Client: Which surface of the target, 8-oxo-dGTP diphosphatase from Roseburia sp. 1XD42-69, does this 73-residue minibinder cover?

Target: MRMGKKREITDIFDANCKRTGKTLVRGEKPKEGEYLMAAAAIVRVKESYLVTKRSPRKSMAGKWEFPGGGSRTGEEPIETLRRELEEETGIVVCSHQATFLRQVYYDKFHLLMQVFLVESNAKREDLKLQEEEVCDAMFVNHRELAQLYSHMTDIDKQIYTEAVSPMLLDGLQ

Starting binder: MPLTPEEREEALEEARKLLAFAREHGLDQNIRYAIKLVIYLLSDPESELTPEDLADMAQSPQMQEAMRAMREQ

Modelled complex:
């Protein structure tokens, strides 16, 4: 029986993304030194990257973002990544298709975003978008991706700068 | 609505000065990548940047810190 959204519980992590053994009820703010964990997928198909457009039903509607979301209690980063990616886009990947790139700390939400590069053969026509979360998706090349920066959410702008730019802008003088 | 060629060249010059400052003073790598993105887009003739896009990029925490640091020099 579910009477609307129950108070969801998520794990609290330390700065090294290790479980503290404490939990937090969704909506409560983490204390200083306490963090929440999320995962994001930089899905690459050949020379193109997947971006998804936020549903009109969500805050910051119409902004572009990388697939991803917050952890559930007990999840390791790769499990959060795979679950969120499949839920939002229908893309199913094995662990070997995902390579951890780096952690991006989003201070505003005490969020340790675990960012992975995901190699895939998915095609746009095969995606199954979760309407509550995503209203559109595109595969874009690196130039198009850079042009989308100003249309991303603040979290995804930071993911781009810290995790994507090193792959794509390394040689720029 | 795209930046004019003059606006584009001015912004590019400013961004390059900011990157040079960031390198000289050893500012954080994330700051340098934020500046590089601006330079990349301004340097790409195919990009259709607007003044609003440029303003948005300039408001990032990384860009704001770099500009603040250079002003205080």
């Amino acid at each position: 029986m579910r009477m609307g959204k129950k108070r969801e519980i998520t794990d609290i992590f330390d700065a090294n993304c290790k479980r503290t053994g404490k939990t937090l009820v969704r909506g409560e703010k983490p204390k200083e030194g306490e963090y929440l964990m999320a995962a994001a997928a930089i899905v690459r198909v050949k020379e193109s990257y997947l971006v998804t457009k936020r549903s009109p039903r969500k805050s910051m509607a119409g902004k572009w973002e990388f697939p991803g979301g917050g952890s559930r209690t007990g999840e390791e980063p790769i499990e959060t990544l795979r679950r969120e990616l499949e839920e939002e886009t229908g893309i199913v990947v094995c662990s070997h298709q995902a390579t951890f790139l780096r952690q991006v700390y989003y201070d505003k939400f005490h969020l340790l975003m675990q960012v992975f590069l995901v190699e895939s053969n998915a095609k746009r026509e095969d995606l199954k978008l979760q309407e509550e979360e995503v209203c559109d998706a595109m595969f874009v090349n690196h130039r198009e991706l850079a042009q989308l920066y100003s249309h991303m959410t603040d979290i995804d702008k930071q993911i781009y700068t810290e995790a994507v730019s090193p792959m794509l802008l390394d040689g720029l003088q | 609505m795209p930046l004019t060629p003059e606006e584009r060249e001015e912004a590019l010059e400013e961004a390059r000065k900011l990157l040079a400052f960031a390198r000289e003073h050893g500012l954080d790598q994330n700051i340098r990548y934020a500046i590089k993105l601006v330079i990349y887009l301004l340097s790409d003739p195919e990009s259709e940047l607007t003044p609003e896009d440029l303003a948005d990029m300039a408001q990032s925490p990384q860009m704001q810190e770099a500009m603040r640091a250079m002003r205080e020099q």

Consultant: A mostly helical patch, where the target's A146, Y149, Y160, L169 and L172 offer nonpolar surface alongside the more polar H142, R143, Q147 and E162. All structures and binding changes here are computed from modelled interfaces, not measured. Each step makes replacements in the template, meaning the best binder so far.

Client: Is weaker binding expected from Y40→F/L41→F?

Consultant: Yes, far weaker binding is predicted. In the binder's second helix, position 40 loses its hydroxyl and its hydrogen bond to target H142. F41 keeps target A146 but trades Q147 for Y160, and nearby packing is lost. Either replacement could be responsible.

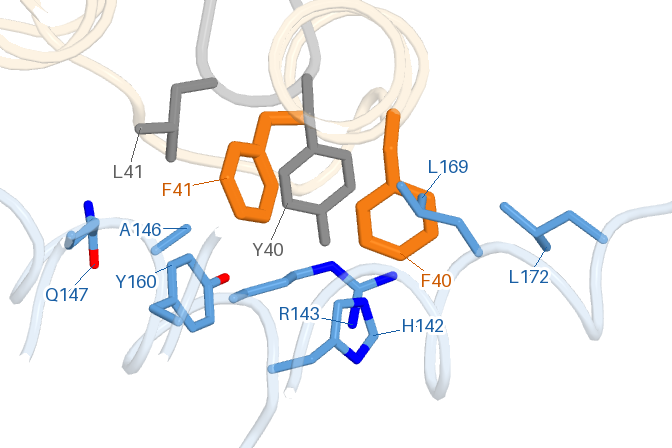
Y40→F/L41→F, old side chains gray and new orange, with target residues including H142, A146 and Y160 in blue. Each close-up shows one of several predicted models, with close polar atoms joined by dashes; the text counts only contacts that most of the models share.

Client: Does A34→G/E46→Q raise, lower or preserve predicted binding?

Consultant: It lowers predicted binding sharply. Loop residue 46 goes from resting against target R143 to hydrogen bonding with it, while position 34 still only grazes target T161. Glycine may loosen the second helix, or losing a negative charge beside arginine may hurt.

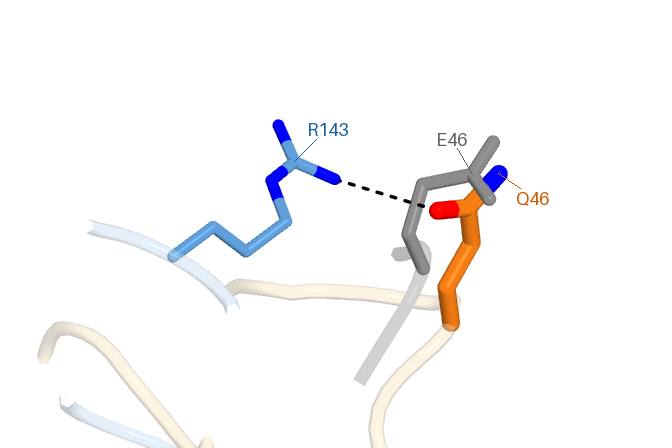
E46→Q beside target R143.

Client: Is D53→Q/M57→Y expected to enhance affinity?

Consultant: Yes, modelled affinity improves, and this becomes the template. In the third helix, Y57 keeps methionine's contact with target Y149, adds Y160 and hydrogen bonds to the backbone of A146. Position 53 moves its hydrogen bond from target S150 to the Q147 backbone. A ring plausibly suits those tyrosines, but the two replacements share the credit.

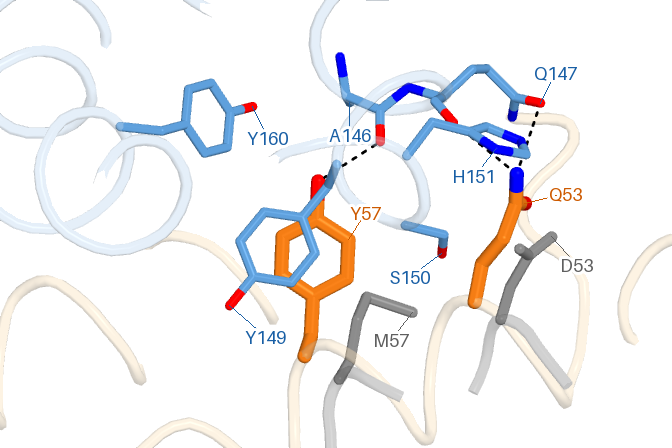
D53→Q/M57→Y with target A146, Q147, Y149, S150 and Y160.

Client: Is S47→I/Q62→H predicted to be a better, worse or equivalent binder?

Consultant: Better, by prediction, so both carry forward. Loop residue 47 has no stable contact as serine, but as isoleucine it lies against target R143, whose long side chain offers nonpolar surface. In the fourth helix, H62 retains glutamine's hydrogen bond to target E162.

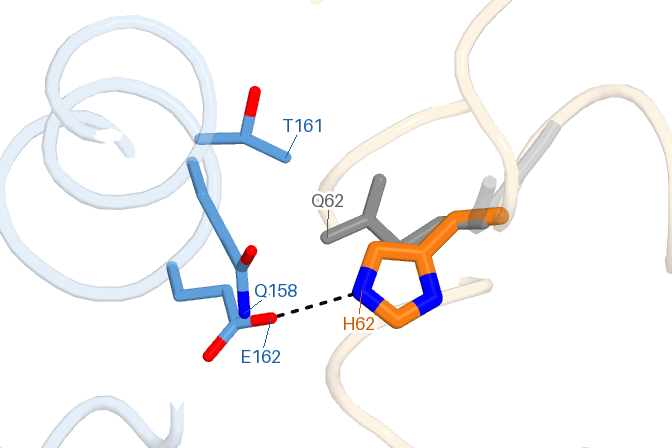
Q62→H with target Q158, T161 and E162.

Client: Is E13→A/L41→V/E48→R/A58→M predicted to bind less well?

Consultant: No, better binding is expected, and all four join the template. V41 now brushes target A146, R48 keeps the loop's backbone hydrogen bond to target Q147, and positions 13 and 58 have no lasting contact before or after. Binder I47 gains contact with target A146, but these small differences don't clearly explain the improvement.

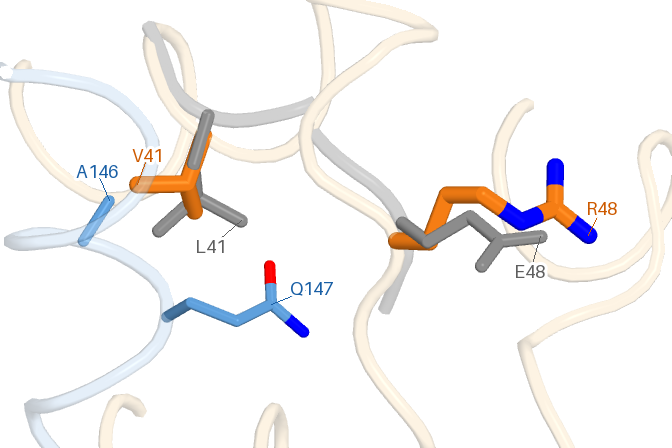
L41→V/E48→R with target A146 and Q147.

Client: What does Y33→F/Y57→F do to modelled binding?

Consultant: It preserves predicted binding, so the template stays. In the second helix, F33 gives up a hydrogen bond to target D170 and touches R102 and E162 as well as P166. F57 keeps target Y149 but loses Y160 and the bond to A146. Neither hydroxyl appears essential.

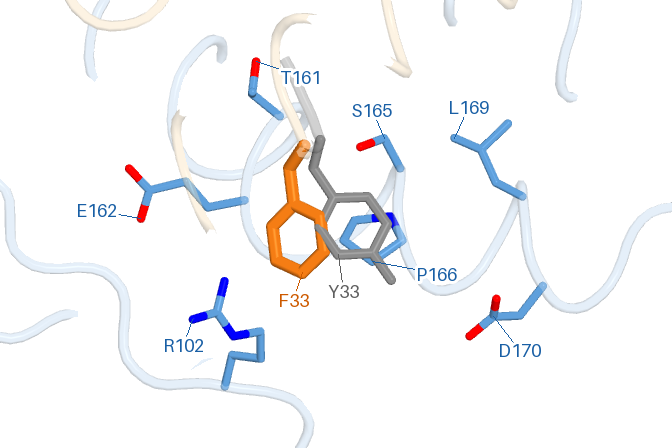
Y33→F with target R102, E162, P166 and D170.

Client: Does D44→W/Y57→W improve on the template's predicted affinity?

Consultant: No, computed affinity is diminished. Loop residue 44 gains contact with target H142 but forfeits its salt bridge to R143. W57 still meets target Y149 and Y160, without the hydrogen bond to A146. Lost charge pairing or excess bulk could explain the decline.

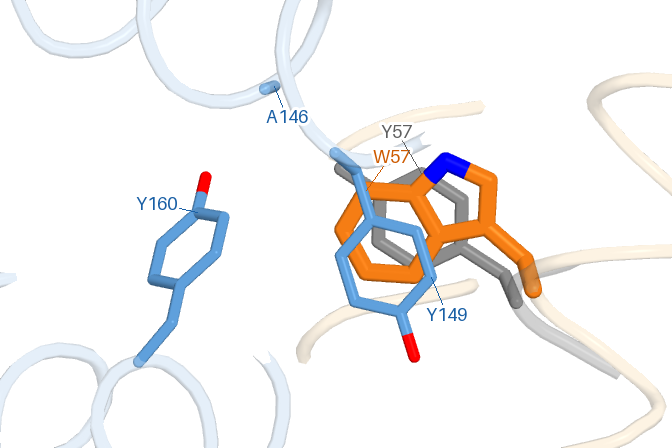
Y57→W with target A146, Y149 and Y160.

Client: How would you evaluate D56→E/Y57→F?

Consultant: Equivalent in the model, and not kept. In the third helix, the longer E56 retains target Y149 and S150 and reaches K157 for a salt bridge. F57 again loses target Y160 and the A146 bond. The effects may cancel, or both may be small.

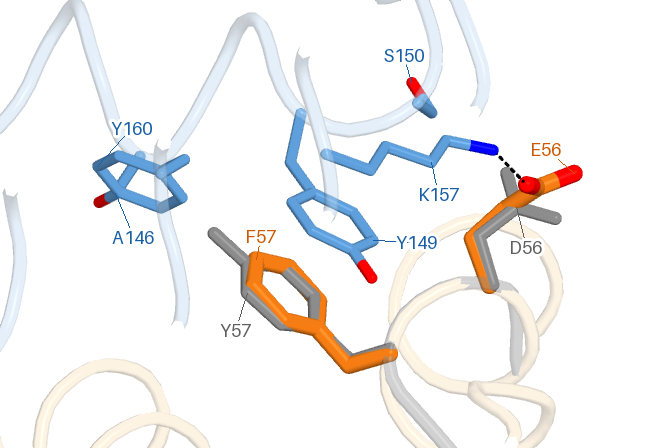
D56→E/Y57→F with target A146, Y149, S150, K157 and Y160.

Client: Would A34→G/Y40→I be expected to bind less well?

Consultant: No, comparable binding is anticipated, and the template stands. Its Y40 hydrogen bonds to target H142 and lies against L169 and L172, whereas isoleucine keeps only L169. Nonpolar contact may suffice there. Binder G34 still skims target T161, so glycine is tolerable in this setting.

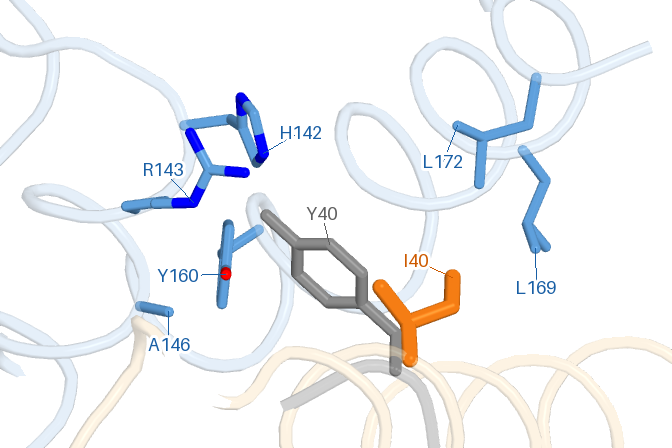
Y40→I with target H142, L169 and L172.

Client: Does Y40→F/L49→A move computed binding up or down?

Consultant: Predicted binding holds level, so neither is adopted. F40 loses the hydrogen bond but touches target H142, R143, A146 and L169. Shortening loop residue 49 removes faint contacts with target A146 and Q147. This casts suspicion on L41→F in the first step, although the template differs.

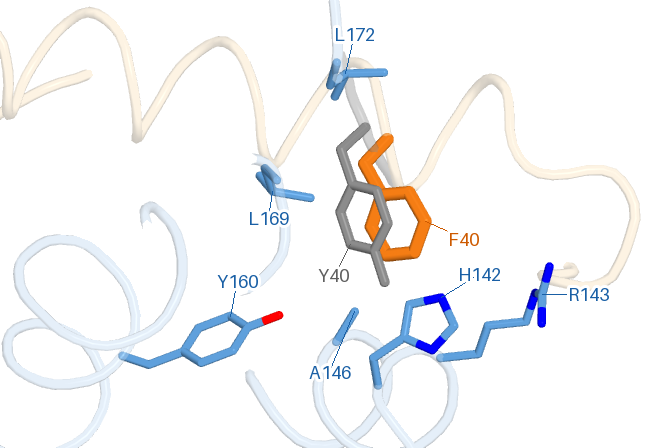
Y40→F with target H142, R143, A146 and L169.

Client: Is modelled affinity enhanced by Q29→E/Y40→E/D44→W/D56→W?

Consultant: No, predicted affinity falls steeply. The binder cannot be placed reliably, so its new contacts are unknown. Putting a charge near the target's leucines and removing a salt bridge to target R143 are plausible causes, but the four replacements cannot be separated.

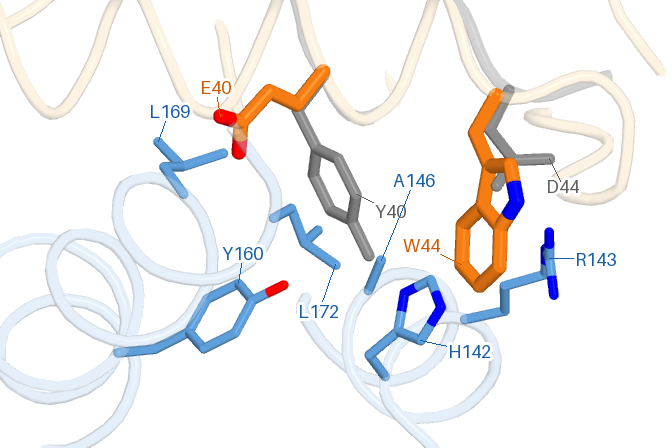
Y40→E/D44→W laid onto the template's pose, with target H142, R143, L169 and L172.

Client: Is Q29→D/R48→G better, worse or equivalent?

Consultant: Equivalent by prediction, leaving the template unchanged. Position 29, in the second helix, loses a marginal contact with target R102. G48 loses the backbone hydrogen bond to target Q147, but binder I47 picks one up, suggesting that the arginine side chain is dispensable.

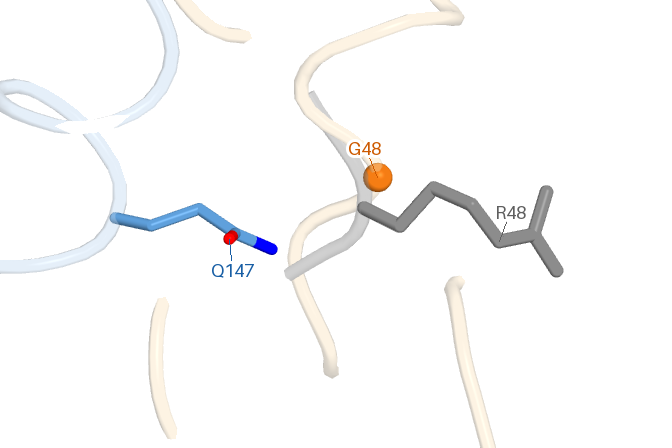
R48→G beside target Q147.

Client: Is Y33→G/Y40→W predicted to weaken binding?

Consultant: No, similar binding is expected, and the template remains. G33 loses target P166 and D170. W40 lacks tyrosine's hydrogen bond but covers target H142, L168 and L169. Either position 33 contributes little or the larger ring compensates.

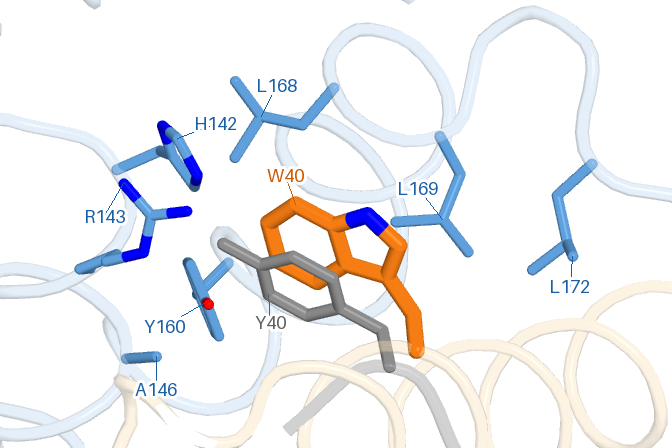
Y40→W with target H142, L168 and L169.

Client: Does Y40→D/Y57→V raise, lower or preserve predicted binding?

Consultant: It lowers modelled binding greatly. The binder shifts, and position 40 leaves its usual partners to sit near target E79, a like charge. V57 has no stable contact where tyrosine meets target A146, Y149 and Y160. Losing both rings probably removes too much packing.

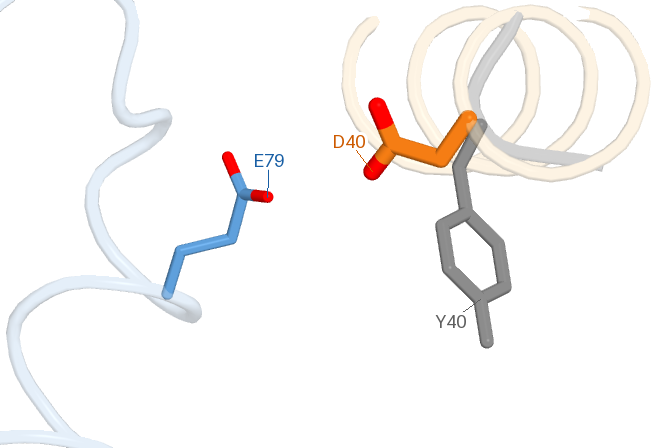
Y40→D near target E79, with the old binder laid onto the new pose.

Client: Is Y40→W/E46→K expected to show enhanced affinity?

Consultant: No, computed affinity is comparable, and neither is kept. W40 loses the hydrogen bond, retains target H142, L169 and L172, and adds L168. K46 still leans on target R143, but with like charges replacing a salt bridge, so that bridge seems expendable here.

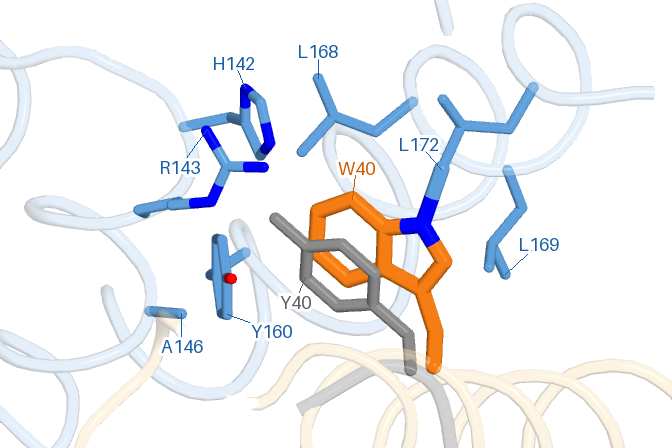
Y40→W with target H142, L168, L169 and L172.

Client: How do you rate Y40→W/I47→D?

Consultant: A far worse binder, by prediction. W40 makes the same contacts as in the previous step, while D47 abandons isoleucine's packing against target R143 and A146 and only grazes Q147. Since tryptophan is tolerated in two other variants, I infer that losing nonpolar contact at 47 is the likelier cause.

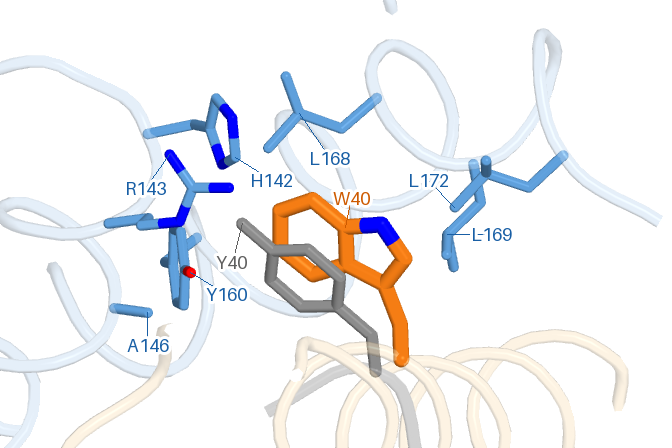
Y40→W amid target H142, R143, A146, L168 and L169.

Client: Is I47→V/Q53→E predicted to bind less well than the template?

Consultant: No, comparable binding is anticipated, so the template stays. Valine keeps isoleucine's contacts with target R143 and A146, consistent with a preference for nonpolar side chains there. E53 hydrogen bonds to target Q147, which glutamine only brushes in this template.

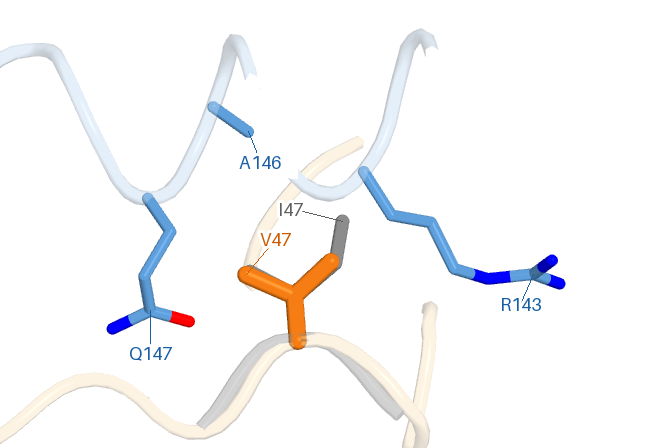
I47→V with target R143, A146 and Q147.

Client: Which design comes out best overall?

Consultant: The one carrying E13→A/L41→V/S47→I/E48→R/D53→Q/M57→Y/A58→M/Q62→H. It is predicted to bind far better than the start, with a confidently modelled interface.

Final binder: MPLTPEEREEALAEARKLLAFAREHGLDQNIRYAIKLVIYVLSDPEIRLTPEQLADYMQSPHMQEAMRAMREQ

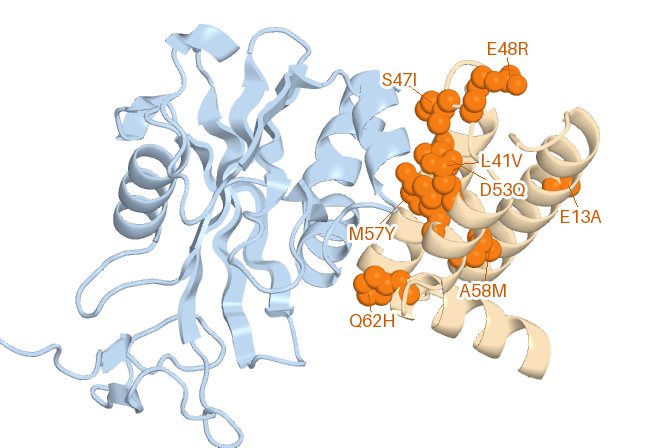
The final complex, target pale blue and binder pale orange, with side chains that differ from the start as orange spheres.

Client: What does this target want from a binder?

Consultant: The predictions favor nonpolar packing from three binder positions: isoleucine or valine at 47 against target R143 and A146, tyrosine or phenylalanine at 57 against target Y149, and an aromatic residue or isoleucine at 40 against target L169. Binder L37 also lies against target Y160, though no step tests it.

Around these, binder D44 and E46 pair with target R143, with the E46 pairing apparently optional. Binder N30 and H62 hydrogen bond to target E162, and the loop backbone meets target Q147.

The predictions favor avoiding acidic residues at binder positions 40 and 47. They also suggest caution with bulky rings at 41 and 44, and with valine or tryptophan at 57. Because every step combines replacements, each of these preferences is an inference.